Reshaping a nanobody against a Parcubacteria carbonic anhydrase

The target was a carbonic anhydrase from the Parcubacteria group, possibly a single domain: MVLKQITSVGLRKEHYKAGALILYCVDRRGKEALEEFIRVKEFEHYDLIQIPGGAKALVAPMNDITGRRSIWNYIVRLVGRKMILSWISILIQLHHAGRIILTTHIDCGAFGGSSSFLLPELERGIHKSWLRKSKDFLAKKFPKIPIEAYFVDYDGFWQVF

The starting nanobody, numbered sequentially along its chain, was: QVQLQESGGGLVQAGGSLRLSCAASGTGFTVGDMGWYRQAPGKEREFVAAIARNGFAHYADSVKGRFTISRDNAKNTVYLQMNSLKPEDTAVYYCAVRVISRRTGRPYRYWGQGTQVTVSS

Here is the predicted structure of the unmutated complex.
């Protein structure tokens, strides 16, 4: 055998049903917060989609076209949204997701970072608005699946819908 | 590409009033939250008041009940009515605006050039 084994904890052989499908940001500062959330919610299994901006990526403006560079950005966002929806649909079909969990987090680059807001209350308000848009959008696409929305800050997960 | 035009500063006696204005102009952006900060000599810039697009206002504790923030969304203009002014309110007042680029969707915070408010005793 020519391969070198680097680790010893391997893939489980059992297939599973996901208690939740979670949309989460790629920001690594949220790793431990997510781990605690999973323990508190007691999901035996879950699926995770990590993408810049978390749930905002589903509903980022597609119609803000002002020039050729703007039309290219619009096309990229449209393709990205369709790709994420395809992944959600596939995972629901294959792993029978019991719910969809939408998240965004404080000081997220996709929202301009905390320094771009005049006040923390305004930052929280903008995140709540985007989470509602994301929830409403997905509820139309997947009307039979419960959808929960959370804002993640330095103190943990806060359920906003 | 965002231009902020501040006005309304000046010299006033303690107990008096002033009204500050700040108009955001230019193209290619949507105006979000608007507000005011101030900086006295030798001190750090501090928050005064902010108002969301829906009209919900936020105030620093030191100015609650004396200052009123308002906005005109059609003109992209924010106003700060300052009543019962105290010498401690003496500072350069800076307009602050959060905008979202229509081209990129990226948000930015912009500062005005500042307007001097001086409250004599």
């Amino acid at each position: 055998m020519v391969l070198k084994q680097i680790t010893s904890v391997g893939l489980r052989k059992e297939h599973y049903k996901a208690g939740a499908l979670i949309l989460y940001c790629v920001d690594r500062r949220g790793k431990e917060a997510l781990e605690e959330f999973i323990r508190v919610k007691e999901f035996e299994h879950y699926d995770l989609i990590q993408i810049p901006g978390g749930a905002k990526a589903l509903v980022a403006p597609m119609n803000d076209i002002t020039g050729r560079r703007s039309i290219w950005n619009y096309i990229v966002r449209l393709v990205g949204r369709k790709m994420i929806l395809s992944w959600i649909s596939i995972l629901i079909q294959l792993h029978h997701a019991g719910r969809i969990i939408l998240t965004t987090h404080i000081d997220c680059g996709a929202f301009g970072g905390s320094s771009s807001f005049l006040l923390p209350e305004l930052e929280r308000g903008i995140h709540k608005s985007w989470l509602r848009k994301s929830k409403d959008f997905l509820a139309k696409k997947f009307p039979k699946i419960p959808i929960e929305a959370y804002f993640v800050d330095y103190d943990g997960f806060w359920q906003v819908f | 590409q965002v231009q902020l035009q501040e006005s309304g500063g000046g010299l006033v006696q303690a107990g008096g009033s002033l009204r500050l204005s700040c108009a955001a102009s230019g193209t290619g952006f949507t105006v979000g939250d608007m507000g005011w900060y101030r900086q006295a000599p030798g001190k750090e810039r501090e928050f005064v008041a902010a108002i969301a697009r829906n009209g919900f206002a936020h105030y620093a504790d030191s100015v609650k009940g004396r200052f009123t923030i308002s906005r005109d969304n059609a003109k992209n203009t924010v106003y700060l009515q300052m009543n019962s002014l105290k010498p401690e309110d003496t500072a350069v007042y800076y307009c602050a605006v959060r905008v979202i680029s229509r081209r990129t969707g990226r948000p930015y915070r912009y500062w005005g050039q500042g307007t001097q408010v001086t409250v004599s005793s």

Every structure and outcome here came from a computed prediction of the interface, not a measurement.

Our first trial, R98T in CDR3, ranked higher than the starting design. The arginine had hydrogen-bonded to target S116 and the backbone of F111. The shorter threonine bonded to the S116 backbone and lay against L118, and the pose shifted, letting binder D33 bond to the L118 backbone. A compact side chain apparently suited this seating, and this design became the parent.

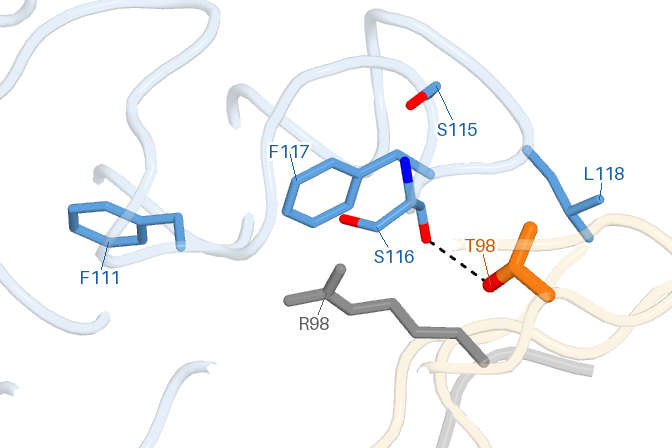
R98T near target F111 and S116 to L118, with the old side chain gray, the new one orange and the target blue. Dashes in these pictures mark polar contacts in a single prediction; a bond that most other predictions lack is treated as absent in the text.

Trial 2 combined D33M in CDR1 with I51L and F56Y in CDR2, and was predicted to bind far worse. No reliable pose emerged. Methionine could not repeat the aspartate's hydrogen bond to target L118, a plausible cost, but binder F56, which had rested on target L122 and G125, changed too.

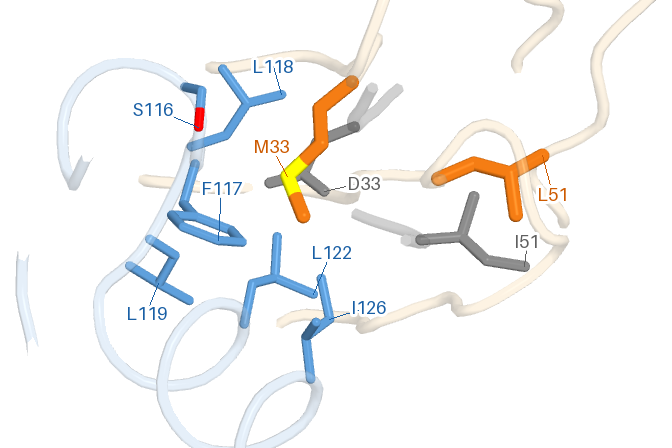
D33M and I51L near target F117, L118 and L122.

In trial 3, D33W, F56M and H58E ranked far lower, again without a dependable pose. All three original residues had touched the target, H58 at L119 and E121. Tryptophan may have been too bulky, or the new glutamate may have been repelled by target E121.

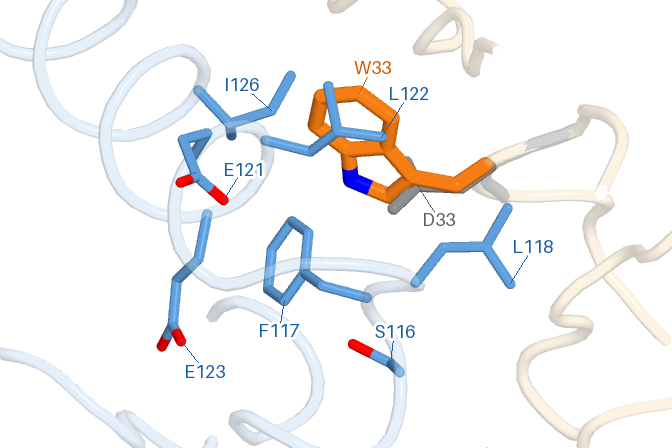
D33W, laid onto the parent's pose, near target F117, L118 and L122.

Trial 4, the single swap A52P, underperformed badly in silico. The CDR2 alanine had sat against target I126, and with proline the complex could not be placed convincingly. Perhaps the rigid ring did not suit this parent's way of docking.

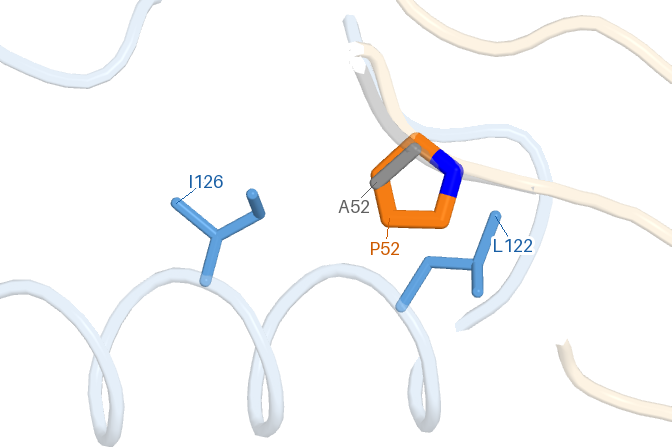
A52P, laid onto the parent's pose, beside target L122 and I126.

With G35L, trial 5 was predicted to bind much worse. This CDR1 glycine had only grazed target L118, yet leucine left no credible pose. I would infer that there was little room for a large side chain.

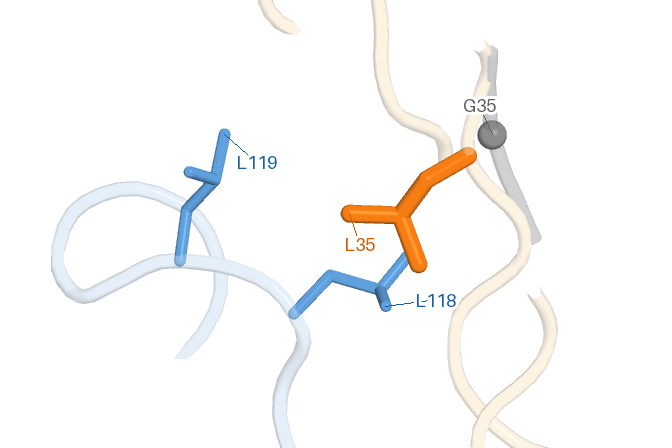
G35L, laid onto the parent's pose, beside target L118 and L119.

G35Y, I51V and P107F, in trial 6, ranked far below the parent. The CDR3 proline had lain against target S115 and S116, while the other two positions made little contact. The variant had no reliable pose, and either new aromatic ring could have crowded the interface.

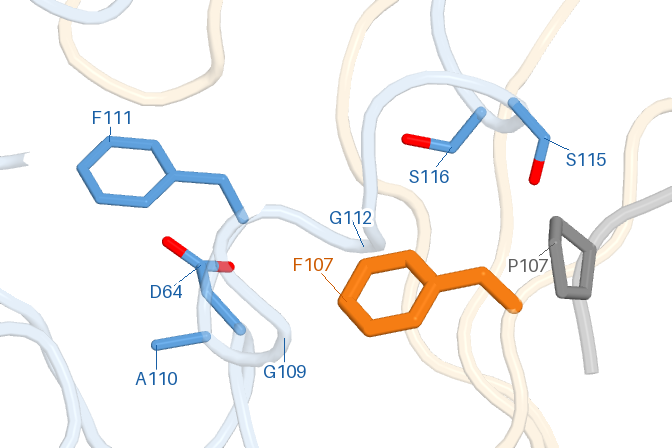
P107F near target F111, S115 and S116.

Trial 7 paired I100S with R109N in CDR3 and underperformed by a wide margin in silico. The isoleucine had packed against target T66 and S116, and the arginine had both touched L118 and bonded to its backbone. The shorter, polar replacements yielded no trustworthy pose, possibly for lack of reach.

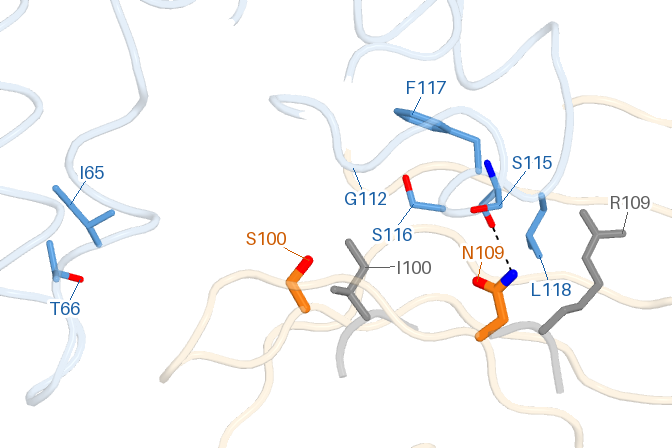
R109N and I100S near target T66, S116 and L118.

Trial 8 brought together A52P, R102K and P107A, and was predicted to bind better. Unlike proline, alanine has a backbone NH to donate, and A107 made a backbone-to-backbone hydrogen bond with target F111, bonded to S116 and touched F117. The pose shifted, with binder T104 bonding to target K56 and binder R106 to the G109 backbone. Binder position 52 moved from target I126 to L122, while 102 stayed peripheral.

Notice that A52P had ranked far lower alone, so its effect depended on its companions. The freed backbone at 107 was an attractive explanation, though it was never tested separately. All three swaps passed into the new parent.

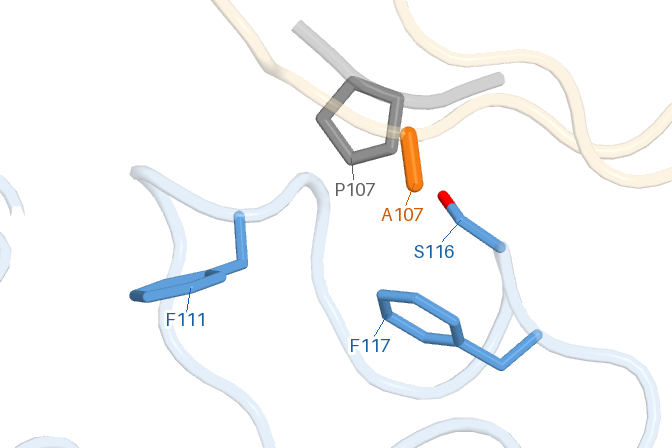
P107A, with the old binder laid onto the new pose, beside target F111, S116 and F117.

G35S, in trial 9, ranked about level with the parent. Serine brushed target L118 just as glycine had, and binder P52 gained contact with target L119. A small side chain seemed tolerable here, but the swap was not kept.

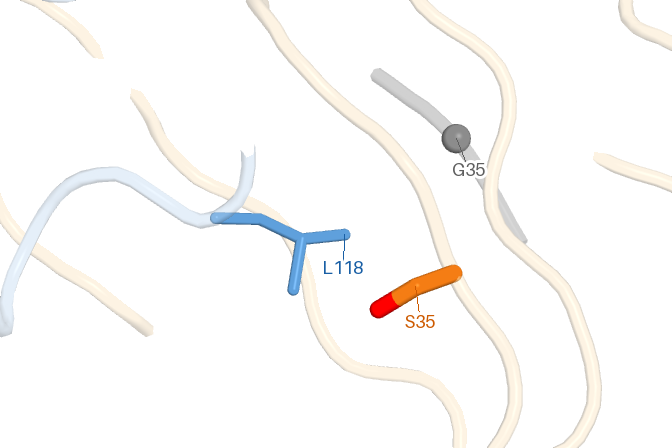
G35S beside target L118.

Trial 10, with P52M, T98V and G105R, ranked lower. Valine resembles threonine without the hydroxyl, and it lost the bond to the target's S116 backbone. Arginine at 105 bonded to target T66 in place of K56, and in the shifted pose the bonds from binder T104 and R106 disappeared. Methionine's wider contact with target F117, L122 and I126 apparently did not compensate.

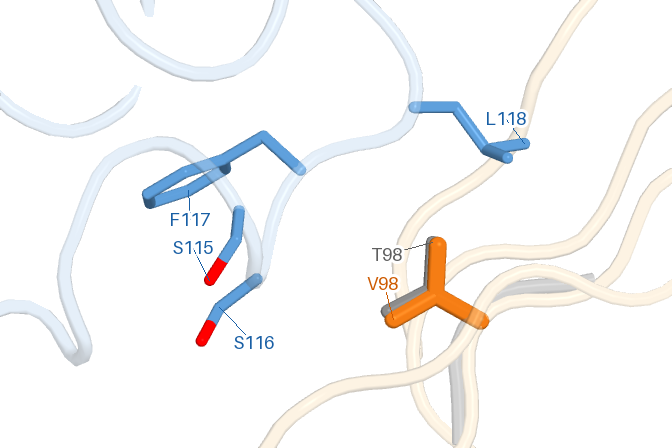
T98V, with the old binder laid onto the new pose, near target S116, F117 and L118.

For trial 11, A107I and Y108N, the prediction was far worse binding. Isoleucine touched target F111 but no longer paired with its backbone, and binder T104 lost its bond to target K56. Position 108 only skimmed target S116 before and after. The branched side chain may have pushed the loop out of register, though the tyrosine could also have supported its shape.

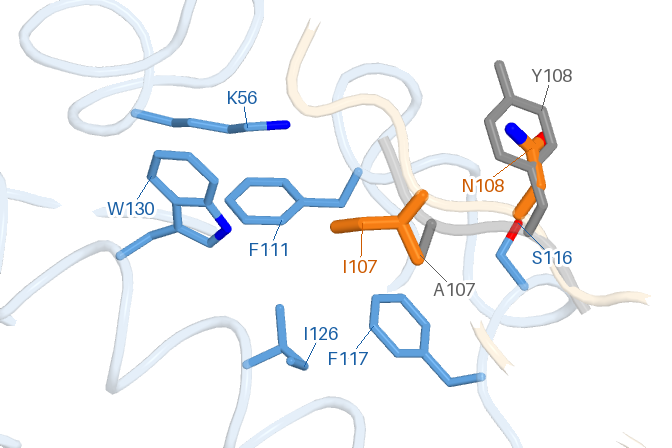
A107I and Y108N near target F111, S116 and F117.

Trial 12 made T98S, A107L and Y108L, and ranked much lower, with no convincing pose. Binder T98 and A107 had both bonded to target S116 and touched F117. Bulk at 107 was again a suspect, but again the tyrosine had gone too.

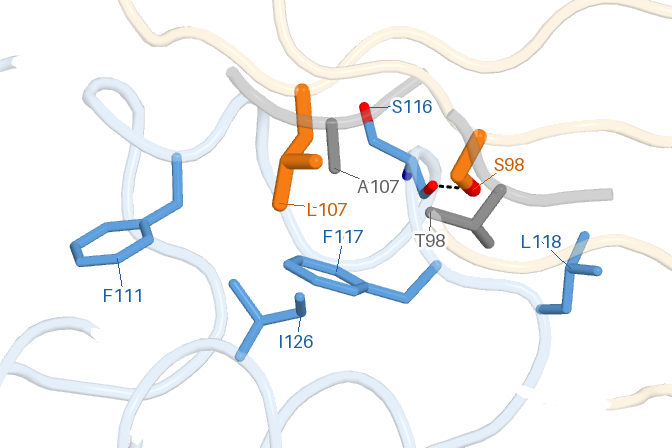
A107L and T98S near target F111, S116 and F117.

D33F with R109S, trial 13, underperformed heavily in silico. The aspartate had rested against target L118 and L122, and the arginine had bonded to the backbones of S115 and F117. Serine was probably too short to do that, and an aromatic beside the leucines did not secure a reliable pose.

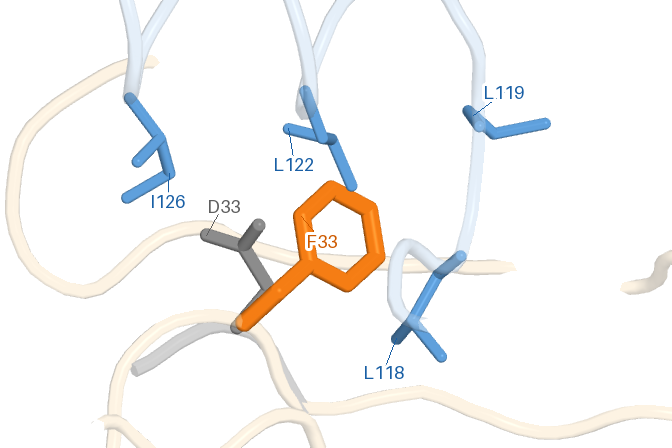
D33F, laid onto the parent's pose, near target L118 and L122.

In trial 14, M34L and T104F outperformed the parent in silico. Phenylalanine kept the threonine's backbone bond to target K56 and added packing against D64 and R69, whose side chain can stack on an aromatic ring. Position 34, in CDR1, hardly touched target L118 either way. The new contacts pointed to F104, although the swaps were not separated, and both entered the parent.

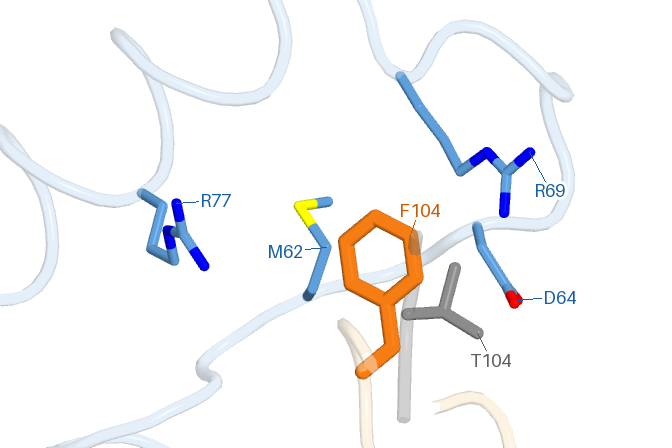
T104F near target D64 and R69.

Trial 15 reversed one swap with L34M and added S101D, and it ranked lower. The CDR3 serine had made no steady contact, and aspartate only brushed target I65. Yet the pose shifted, and binder D33 lost its bond to the target's L119 backbone while framework Y37 and F47 gained contacts. These changes did not reveal which swap was responsible.

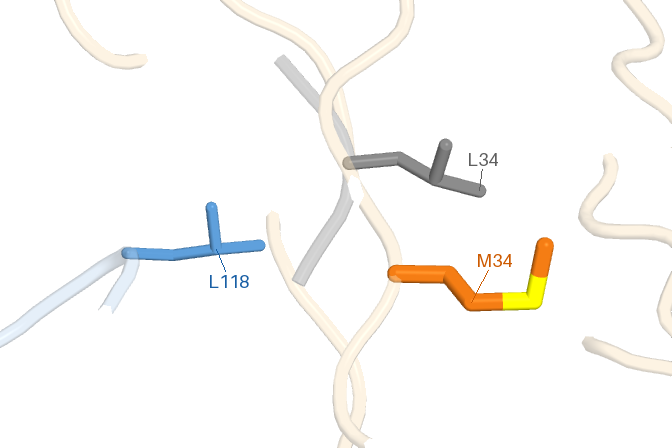
L34M beside target L118.

The best design was therefore that of trial 14, carrying M34L, A52P, R98T, R102K, T104F and P107A. It had a confidently modelled interface and was predicted to bind far better than the start: QVQLQESGGGLVQAGGSLRLSCAASGTGFTVGDLGWYRQAPGKEREFVAAIPRNGFAHYADSVKGRFTISRDNAKNTVYLQMNSLKPEDTAVYYCAVTVISKRFGRAYRYWGQGTQVTVSS

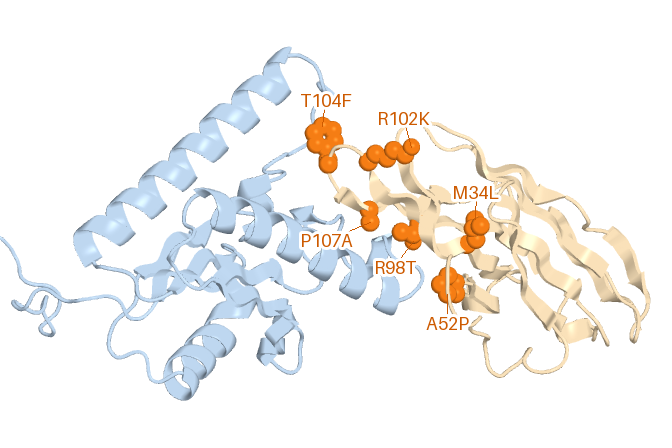
The final complex, with the target pale blue, the binder pale orange and side chains that differ from the start as orange spheres.

So what did this target want? The predictions favored a CDR3 that hydrogen-bonded to its exposed backbone from G109 to L118. That meant a compact hydroxyl-bearing threonine at binder 98, a small alanine with a free NH at 107, and long arginines at 106 and 109. At the loop's tip, F104 and G105 bonded through their backbones to target K56, the ring lay against target D64 and R69, and D64 also took a salt bridge from binder R106 and a hydrogen bond from Y108.

Around target L118, L119 and L122, the predictions favored modestly sized binder residues: D33 for its hydrogen bond to the backbone, with A50, P52 and H58 packing alongside. They disfavored bulk at binder 35 and, with less certainty because those swaps came in groups, large hydrophobic residues at 33 and 107 or short ones at 109. And as proline at 52 showed, a swap had to be judged together with the rest of the design.